# Editing a minibinder against a Fido domain protein

The binder covered a largely helical surface of a Fido domain-containing protein from the Parcubacteria group. Alanines, leucines and other nonpolar side chains lay across this surface, interspersed with glutamates and arginines. The binder was a minibinder of 63 residues folded into three helices.

Target sequence: METRFVTIEEALALHATVLQLTKGTLGVRDMNILLGCLERPKTILGGQEMFPTLFLKAAALTETIARNHPFTDGNKRGAHLIGRELLVLNGYELEPEIDEIEKFMLWIVTQKPPIEEIAAWLEKNSKKI

Starting binder: SVEEHQKSLEEFKKAFREYAKEKGVKTLEELNEVFIEFIEKFGGSEVVKKFFPATRPYAKAYV

Predicted starting complex, target first:
Amino acid sequence: METRFVTIEEALALHATVLQLTKGTLGVRDMNILLGCLERPKTILGGQEMFPTLFLKAAALTETIARNHPFTDGNKRGAHLIGRELLVLNGYELEPEIDEIEKFMLWIVTQKPPIEEIAAWLEKNSKKI
Amino acid sequence: SVEEHQKSLEEFKKAFREYAKEKGVKTLEELNEVFIEFIEKFGGSEVVKKFFPATRPYAKAYV
Repeated sequence: METRFVTIEEALALHATVLQLTKGTLGVRDMNILLGCLERPKTILGGQEMFPTLFLKAAALTETIARNHPFTDGNKRGAHLIGRELLVLNGYELEPEIDEIEKFMLWIVTQKPPIEEIAAWLEKNSKKI
Repeated sequence: SVEEHQKSLEEFKKAFREYAKEKGVKTLEELNEVFIEFIEKFGGSEVVKKFFPATRPYAKAYV
């Protein structure tokens, strides 16, 4: 019923996976920025969730990590994997292959689409587990 | 599988939390430093090795 969110330990572990595969520099540039990114999907304003659906929450998480760069290296890849983990923890699997994922992440950072469009893409491309 | 991924993640988290507790982590900056140390020191352990293969399908998109 309630959303299962990605914890800071989980984010660190997932980011380490990215760097093990790519020879990047391990570490978080700013732990306060990372914590803020992980808290953003949980934002409640005036008693109402700012991101009321799972896919809006995943969009918020993915976007904020990709754009605020909490990690020393691998921020785009980390954003994708951590956002994907939020979906997995809540029963959804993102299906597209690497080239479509890369286009999606590039679109987020270069075109800065409305968050509703990011969420729609995630929902369209996810399968219930 | 998703089940294998979740199990390996939980085992990884438990191992790291025990290490961080042993190190007396009090701050976010200390947590960051101890995580780097944990990976450097225990990257060859069964717990860490199981986690990286289990997440590889989800990370392969960026190799």

All structures and changes in binding described here came from a prediction model, and none was measured in a laboratory. Each variant was made from the baseline, the best design up to that point, and compared with it. Edits always refer to binder residues and were carried forward only when a variant became the new baseline.

## 1. A20E

A20, in the binder's first helix, had no consistent contact with the target. Replacing it with glutamate was predicted to be helpful, and this variant became the baseline. E20 lay near target E9, a pairing of like charges that would ordinarily be unfavorable. Binder L31 also gained a contact with target I8, so a small shift in packing may have contributed, but the new side chain's own contacts did not explain the gain.

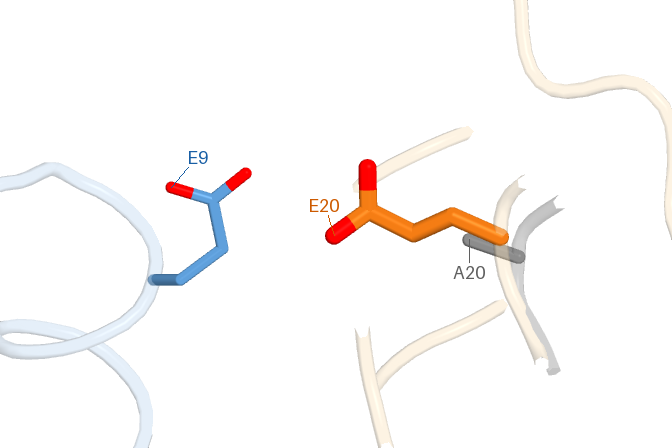
A20E beside target E9, with the old side chain in gray, the new one in orange and the target in blue. The close-ups each come from a single predicted structure, whose polar contacts are dashed; the text goes by what most predictions agree on, which may be fewer bonds.

## 2. F51Y + Y58F + K60E

In the third helix, F51 rested on target A13, Y58 lay against target R84, and K60 grazed target I98 and I101. The modelled interaction was essentially unchanged. Y51 added hydrogen bonds to target T17 and the A13 backbone, F58 touched target L81, R84 and V88, and E60 met target L21. Binder H5 and I36 lost some packing, which may have offset these additions.

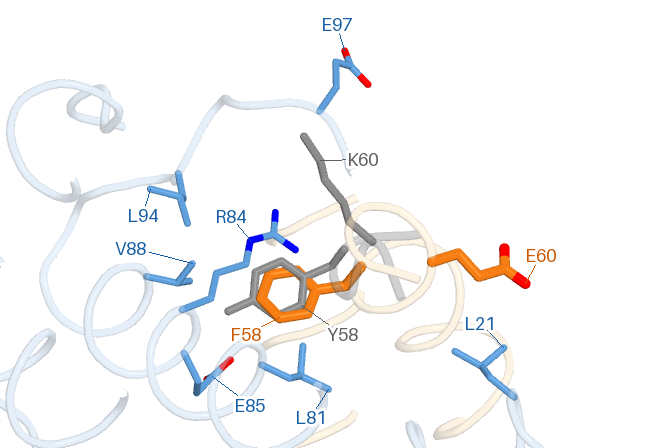
Y58F and K60E with target residues including L21, L81, R84 and V88.

## 3. A61R

A61, near the end of the third helix, only brushed target I98. Predicted affinity decreased with arginine in its place. R61 made the same marginal contact, so the contacts offered no clear explanation. A long, positive side chain may have been a poor fit near target R77.

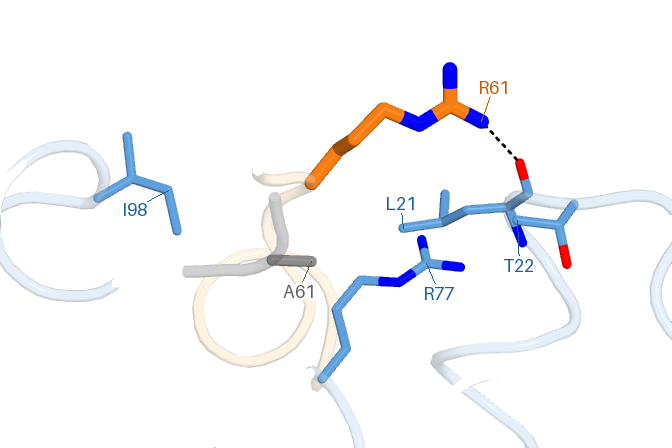
A61R with target L21, T22, R77 and I98.

## 4. F51Y

This edit, now made alone, added a hydroxyl to the ring resting on target A13. It was predicted to be harmless but brought no advantage. Y51 kept the packing and again formed hydrogen bonds to target T17 and the A13 backbone. Such bonds replace bonds to water, which may be why they yielded no net gain.

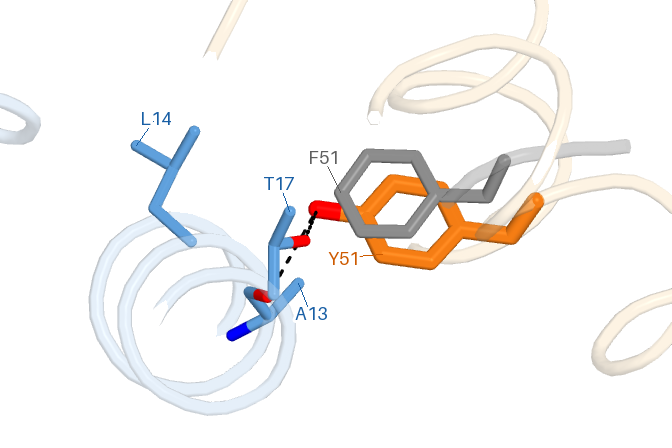
F51Y with target A13, L14 and T17.

## 5. E20R + Y58T + A61P

Binder E20 sat near target E9, Y58 leaned on target R84, and A61 was just within reach of target I98. The variant was far inferior by the score, and the model could not place it on the target with confidence. Proline interrupts a helix's backbone hydrogen bonding and threonine offers less surface than tyrosine, so damage to the third helix was plausible. The charge reversal at position 20 could also have contributed.

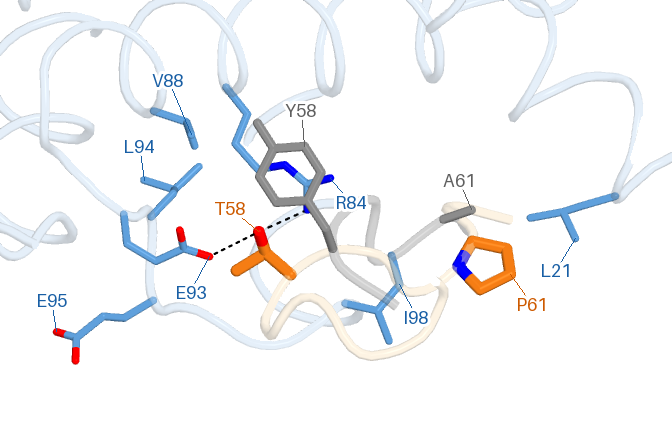
Y58T and A61P with target residues including R84, V88 and I98.

## 6. Q6R

Q6, early in the first helix, lay against target V88. With arginine there, the modelled interaction got weaker. R6 kept only a glancing contact with the valine, suggesting that the shorter, neutral glutamine fitted this nonpolar spot better.

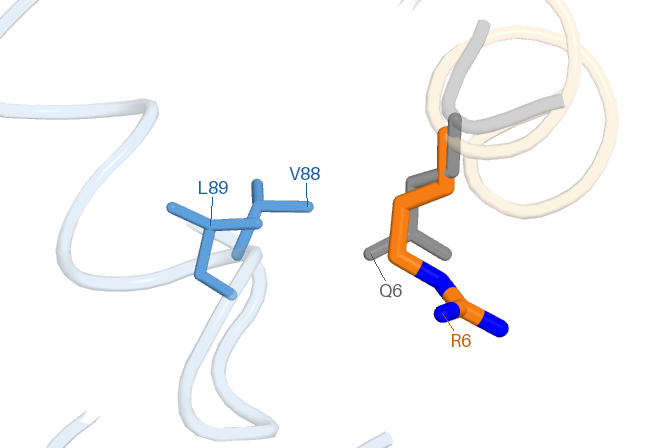
Q6R with target V88 and L89.

## 7. F35Y + R56K + A59V

F35, in the second helix, covered target L12, A13 and A16. In the third helix, R56 touched target L21 and A59 touched target L81. The combination was predicted to be harmful.

Y35 formed a hydrogen bond to the backbone of target L12 and kept L12 and A16, but exchanged A13 for L26. K56 had no lasting contact, while V59 reached target V18, L21 and L81. A displaced ring at position 35, lost packing at 56 or crowding at 59 could each have been responsible.

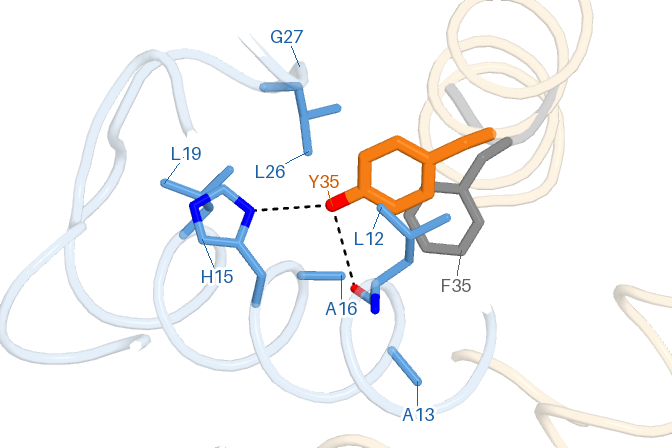
F35Y with target residues including L12, A13, A16 and L26.

## 8. F35N

Here the ring spanning target L12, A13 and A16 gave way to a small polar amide. Predicted affinity decreased sharply. N35 retained only L12, and new contacts elsewhere, including binder I39 with target A16, did not compensate. Because the edit stood alone, it was good evidence that this nonpolar patch favored a large hydrophobic side chain.

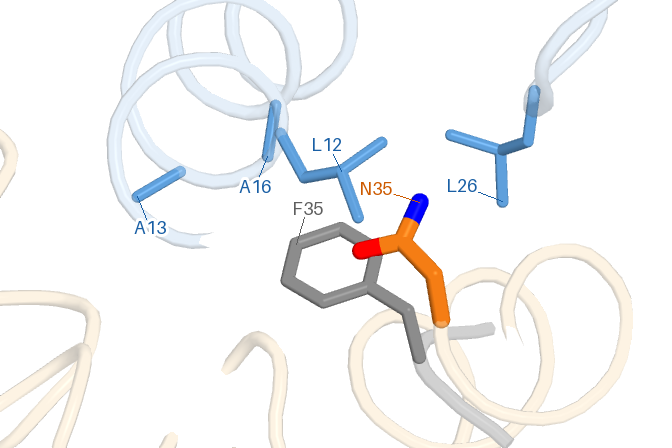
F35N with target L12, A13, A16 and L26.

## 9. F51Y + P53E + K60E

All three edits fell in the third helix, where F51 sat on target A13, P53 had no regular partner, and K60 skimmed target I98 and I101. The modelled interaction got much stronger, and the variant became the baseline, with E20 retained.

Y51 formed hydrogen bonds to target T17 and the backbone of A13 and L14. E60 lay against target L21, while E53 had no consistent target contact. The gain came despite the loss of a salt bridge between binder R17 and target E9.

Variant 2 had included F51Y and K60E without benefit, which pointed toward P53E. Removing the proline may have let the helix settle better against the target. However, P53E was never tested alone and variant 2 also carried Y58F, so the credit remained with the combination.

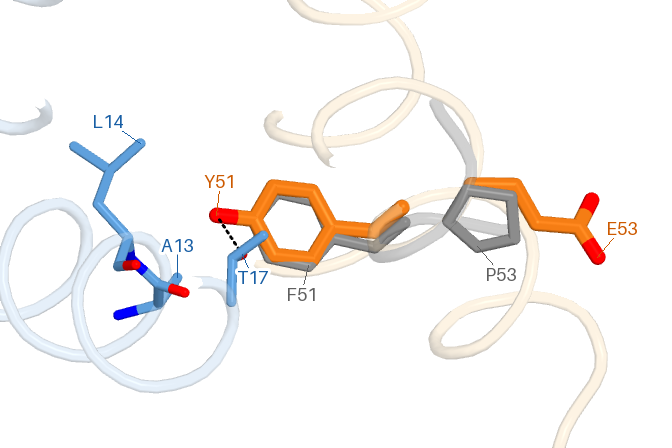
F51Y and P53E with target A13, L14 and T17.

## 10. R56Q

Binder R56 rested against target L21. Substituting glutamine left predicted affinity about where it was. Q56 maintained the contact, which suggested that the leucine needed only the nonpolar stem of the side chain and was indifferent to its charge.

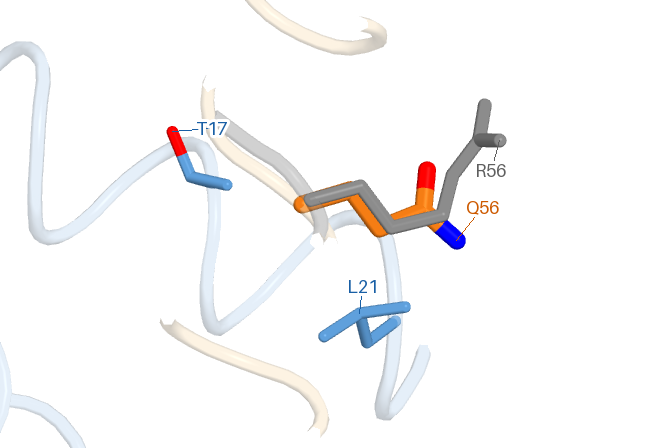
R56Q with target T17 and L21.

## 11. E22L

E22, in the first helix, had no persistent target partner. The change to leucine was predicted to be neutral. L22 also stayed clear of the target, so its added hydrophobic surface apparently had nothing there to cover.

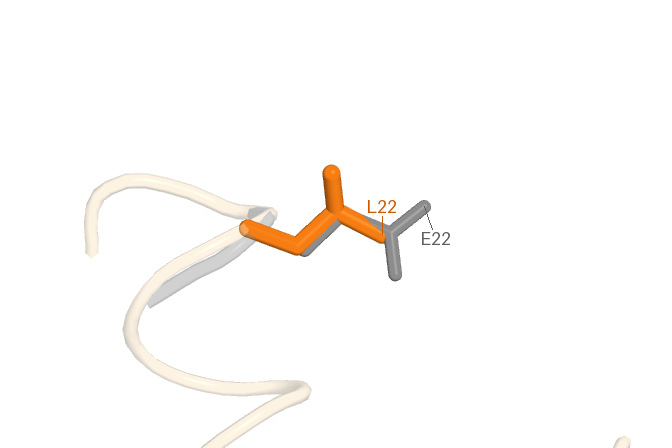
E22L, with no target residue close enough to be drawn.

## 12. E20Y + I39R + R56M

Binder E20 neighbored target E9, I39 in the second helix lay on target L26, and R56 touched target L21. This variant was inferior by the score.

Y20 replaced the like-charge pairing with packing and a hydrogen bond to target E9, and M56 touched target Q20 and L21. R39 moved from target L26 to A16, while binder I36 lost target G27. Putting a charge on a nonpolar patch and loosening the hold on this loop was a plausible cost, though no edit was isolated.

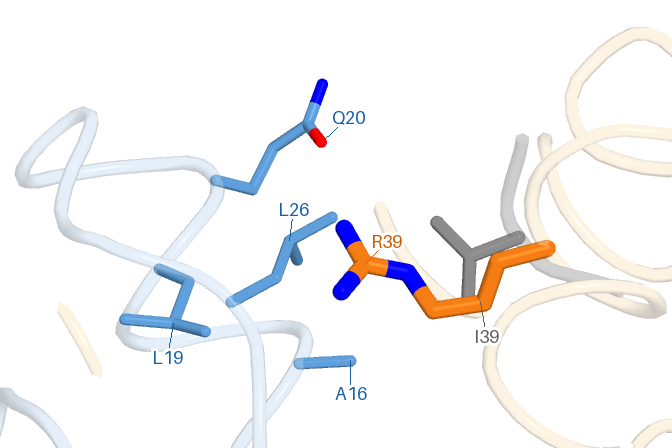
I39R with target A16, L19, Q20 and L26.

## 13. Y51F + R56E + A61N

Y51 was hydrogen-bonded to target A13, L14 and T17, R56 lay on target L21, and A61 sat at the fringe of target I98 and I101. The modelled interaction held steady. F51 gave up the hydrogen bonds but packed against target A13 and L14, E56 touched target T17 and L21, and N61 grazed target I101. Tolerance of a charge reversal again suggested that position 56 worked through packing.

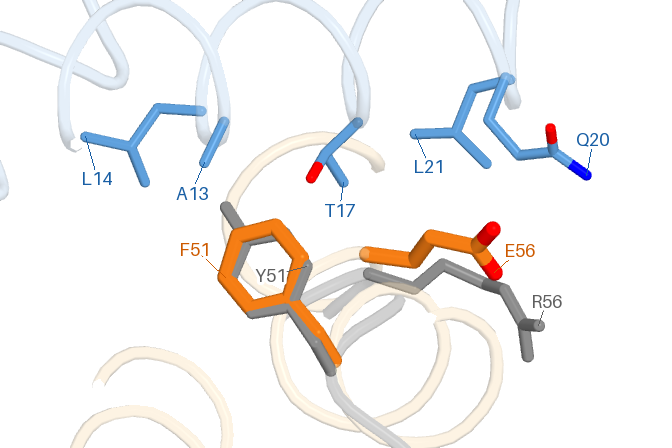
Y51F and R56E with target A13, L14, T17, Q20 and L21.

## 14. L28Y

L28, in the second helix, contacted target M31. Tyrosine here was predicted to be harmless, without improving on the baseline. Y28 kept M31 and reached target L35, while binder L31 traded target M31 for I8. The larger ring seemed mainly to redistribute the packing.

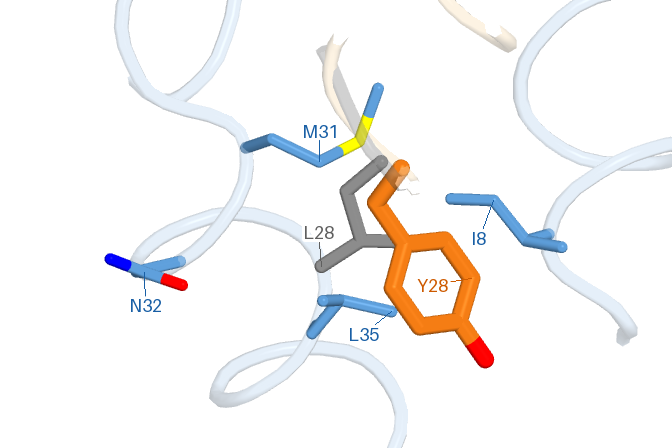
L28Y with target I8, M31, N32 and L35.

## 15. K13R + F52L + Y62L

Binder K13 formed a salt bridge with target E10, close to target R4. F52 covered target A16, T17 and Q20, and Y62 nestled among target K76, R77, H80, I101, E102 and M105. Together the edits were predicted to be very harmful.

R13 preserved the salt bridge. L52, however, lost target A16, and L62 lost target K76, E102 and M105. Leucine is hydrophobic but lacks the reach and broad face of an aromatic ring. Shrinking these side chains was the likeliest cause, although their shares could not be separated.

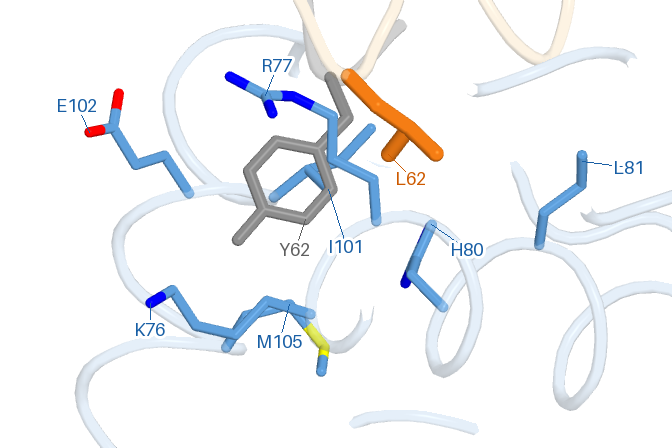
Y62L with target K76, R77, H80, L81, I101, E102 and M105.

## 16. Y51F

This single edit removed the hydroxyl from Y51, which was hydrogen-bonded to target T17 and the backbone of A13 and L14. Predicted affinity did not change appreciably. F51 lost those bonds but lay against A13 and L14. The hydroxyl therefore appeared dispensable, and unlikely to be what sustained the gain of variant 9.

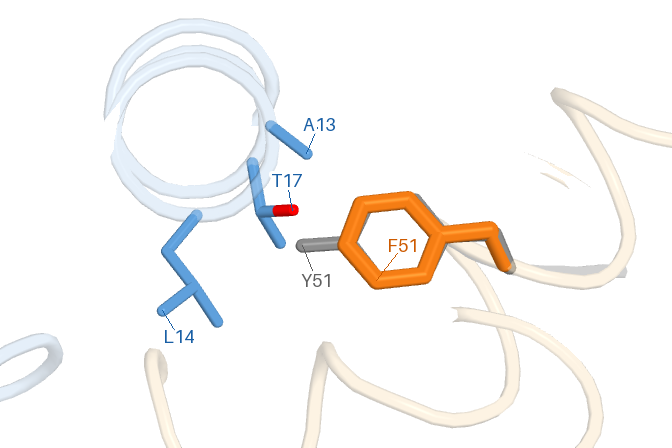
Y51F with target A13, L14 and T17.

## 17. L28M

The leucine touching target M31 was exchanged for the longer, more flexible methionine. Variant and baseline were comparable by the score. M28 contacted target M31 and L35, and binder L31 picked up target I8. As with tyrosine, reaching L35 brought no evident benefit, so leucine probably covered this site well enough.

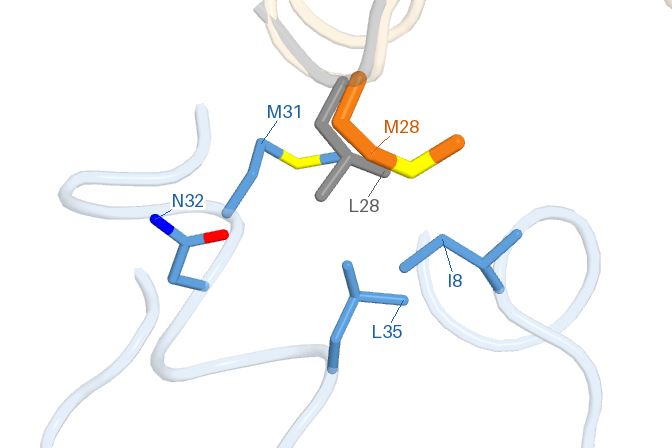
L28M with target I8, M31, N32 and L35.

## 18. T55S + Y58F + A61Q

Along the third helix, T55 touched target T17, Y58 lay on target R84, and A61 had only slight contact with target I98 and I101. The modelled interaction was neither stronger nor weaker. S55 and F58 kept their predecessors' partners, and Q61 added a hydrogen bond to target R84. The methyl at position 55 and the hydroxyl at 58 seemed expendable, unless the new bond masked small losses.

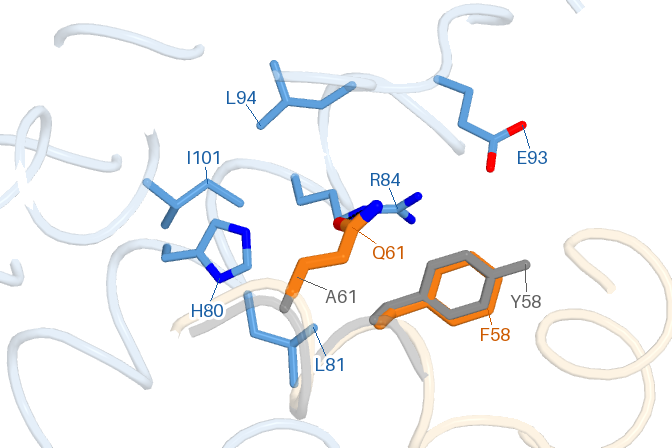
Y58F and A61Q with target residues including H80, L81, R84 and I101.

## 19. L9N + K13E + F16Y

In the first helix, L9 lightly touched target E10, A13 and E85, K13 held its salt bridge to target E10, and F16 lay against target E9. Predicted affinity decreased steeply.

N9 formed a hydrogen bond to target E10, and Y16 stayed on target E9. E13 lost the salt bridge and set a negative charge against target E9 and E10. Binder L31 also lost target L12, and Y51 lost its bond to the backbone of target A13. The charge reversal was the most obvious suspect, although the polar edits at positions 9 and 16 may have contributed.

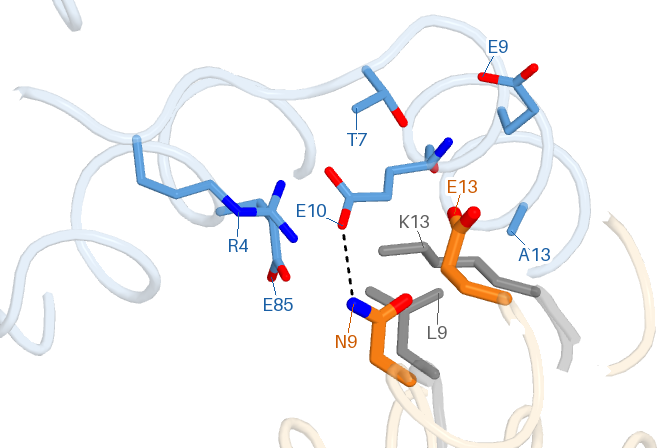
L9N and K13E with target residues including R4, E9, E10 and A13.

## The best design and what the target favors

The best design was variant 9, which carried A20E + F51Y + P53E + K60E. It was far superior to the start by the score, and its interface was predicted with confidence.

Final binder: SVEEHQKSLEEFKKAFREYEKEKGVKTLEELNEVFIEFIEKFGGSEVVKKYFEATRPYAEAYV

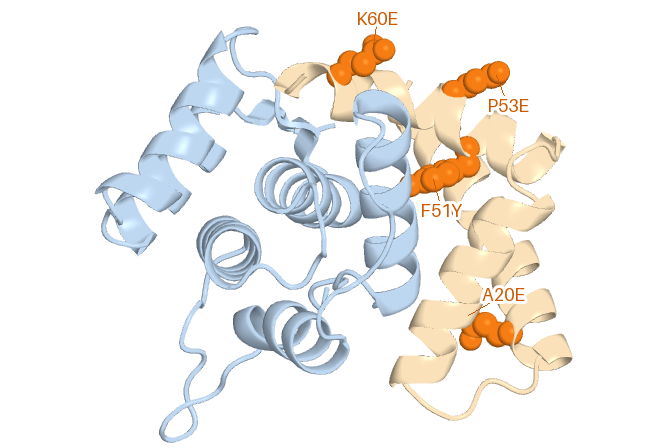
The final complex, with the target in pale blue, the binder in pale orange and the side chains that differ from the start as orange spheres.

The predictions favored aromatic side chains spread over the target's helical face. The clearest case was binder F35 on target L12, A13 and A16. Evidence from combined edits also supported F52 over target A16, T17 and Q20, and Y62 between target R77, H80, I101 and M105. Either phenylalanine or tyrosine served at binder positions 51 and 58.

Around these rings, the models favored glutamine over arginine at position 6, against target V88. Less directly, they supported a positive side chain at 13, facing target E10, and a hydrophobic one at 39, on target L26. Glutamate at 20 helped for reasons the contacts left unclear, and glutamates at 53 and 60 belonged to the most favorable combination. Position 28 accepted several bulky side chains, and position 56 tolerated glutamine or glutamate that still reached target L21.

The changes to avoid, by these predictions, were a small polar residue at 35 and arginine at 6 or 61. Shrinking the rings at 52, 58 and 62, placing an acid at 13 and putting proline in the third helix were also suspect, though each was tested only alongside other edits. Extra hydrogen bonds gave no dependable predicted gain, and preserving the nonpolar packing appeared to matter more.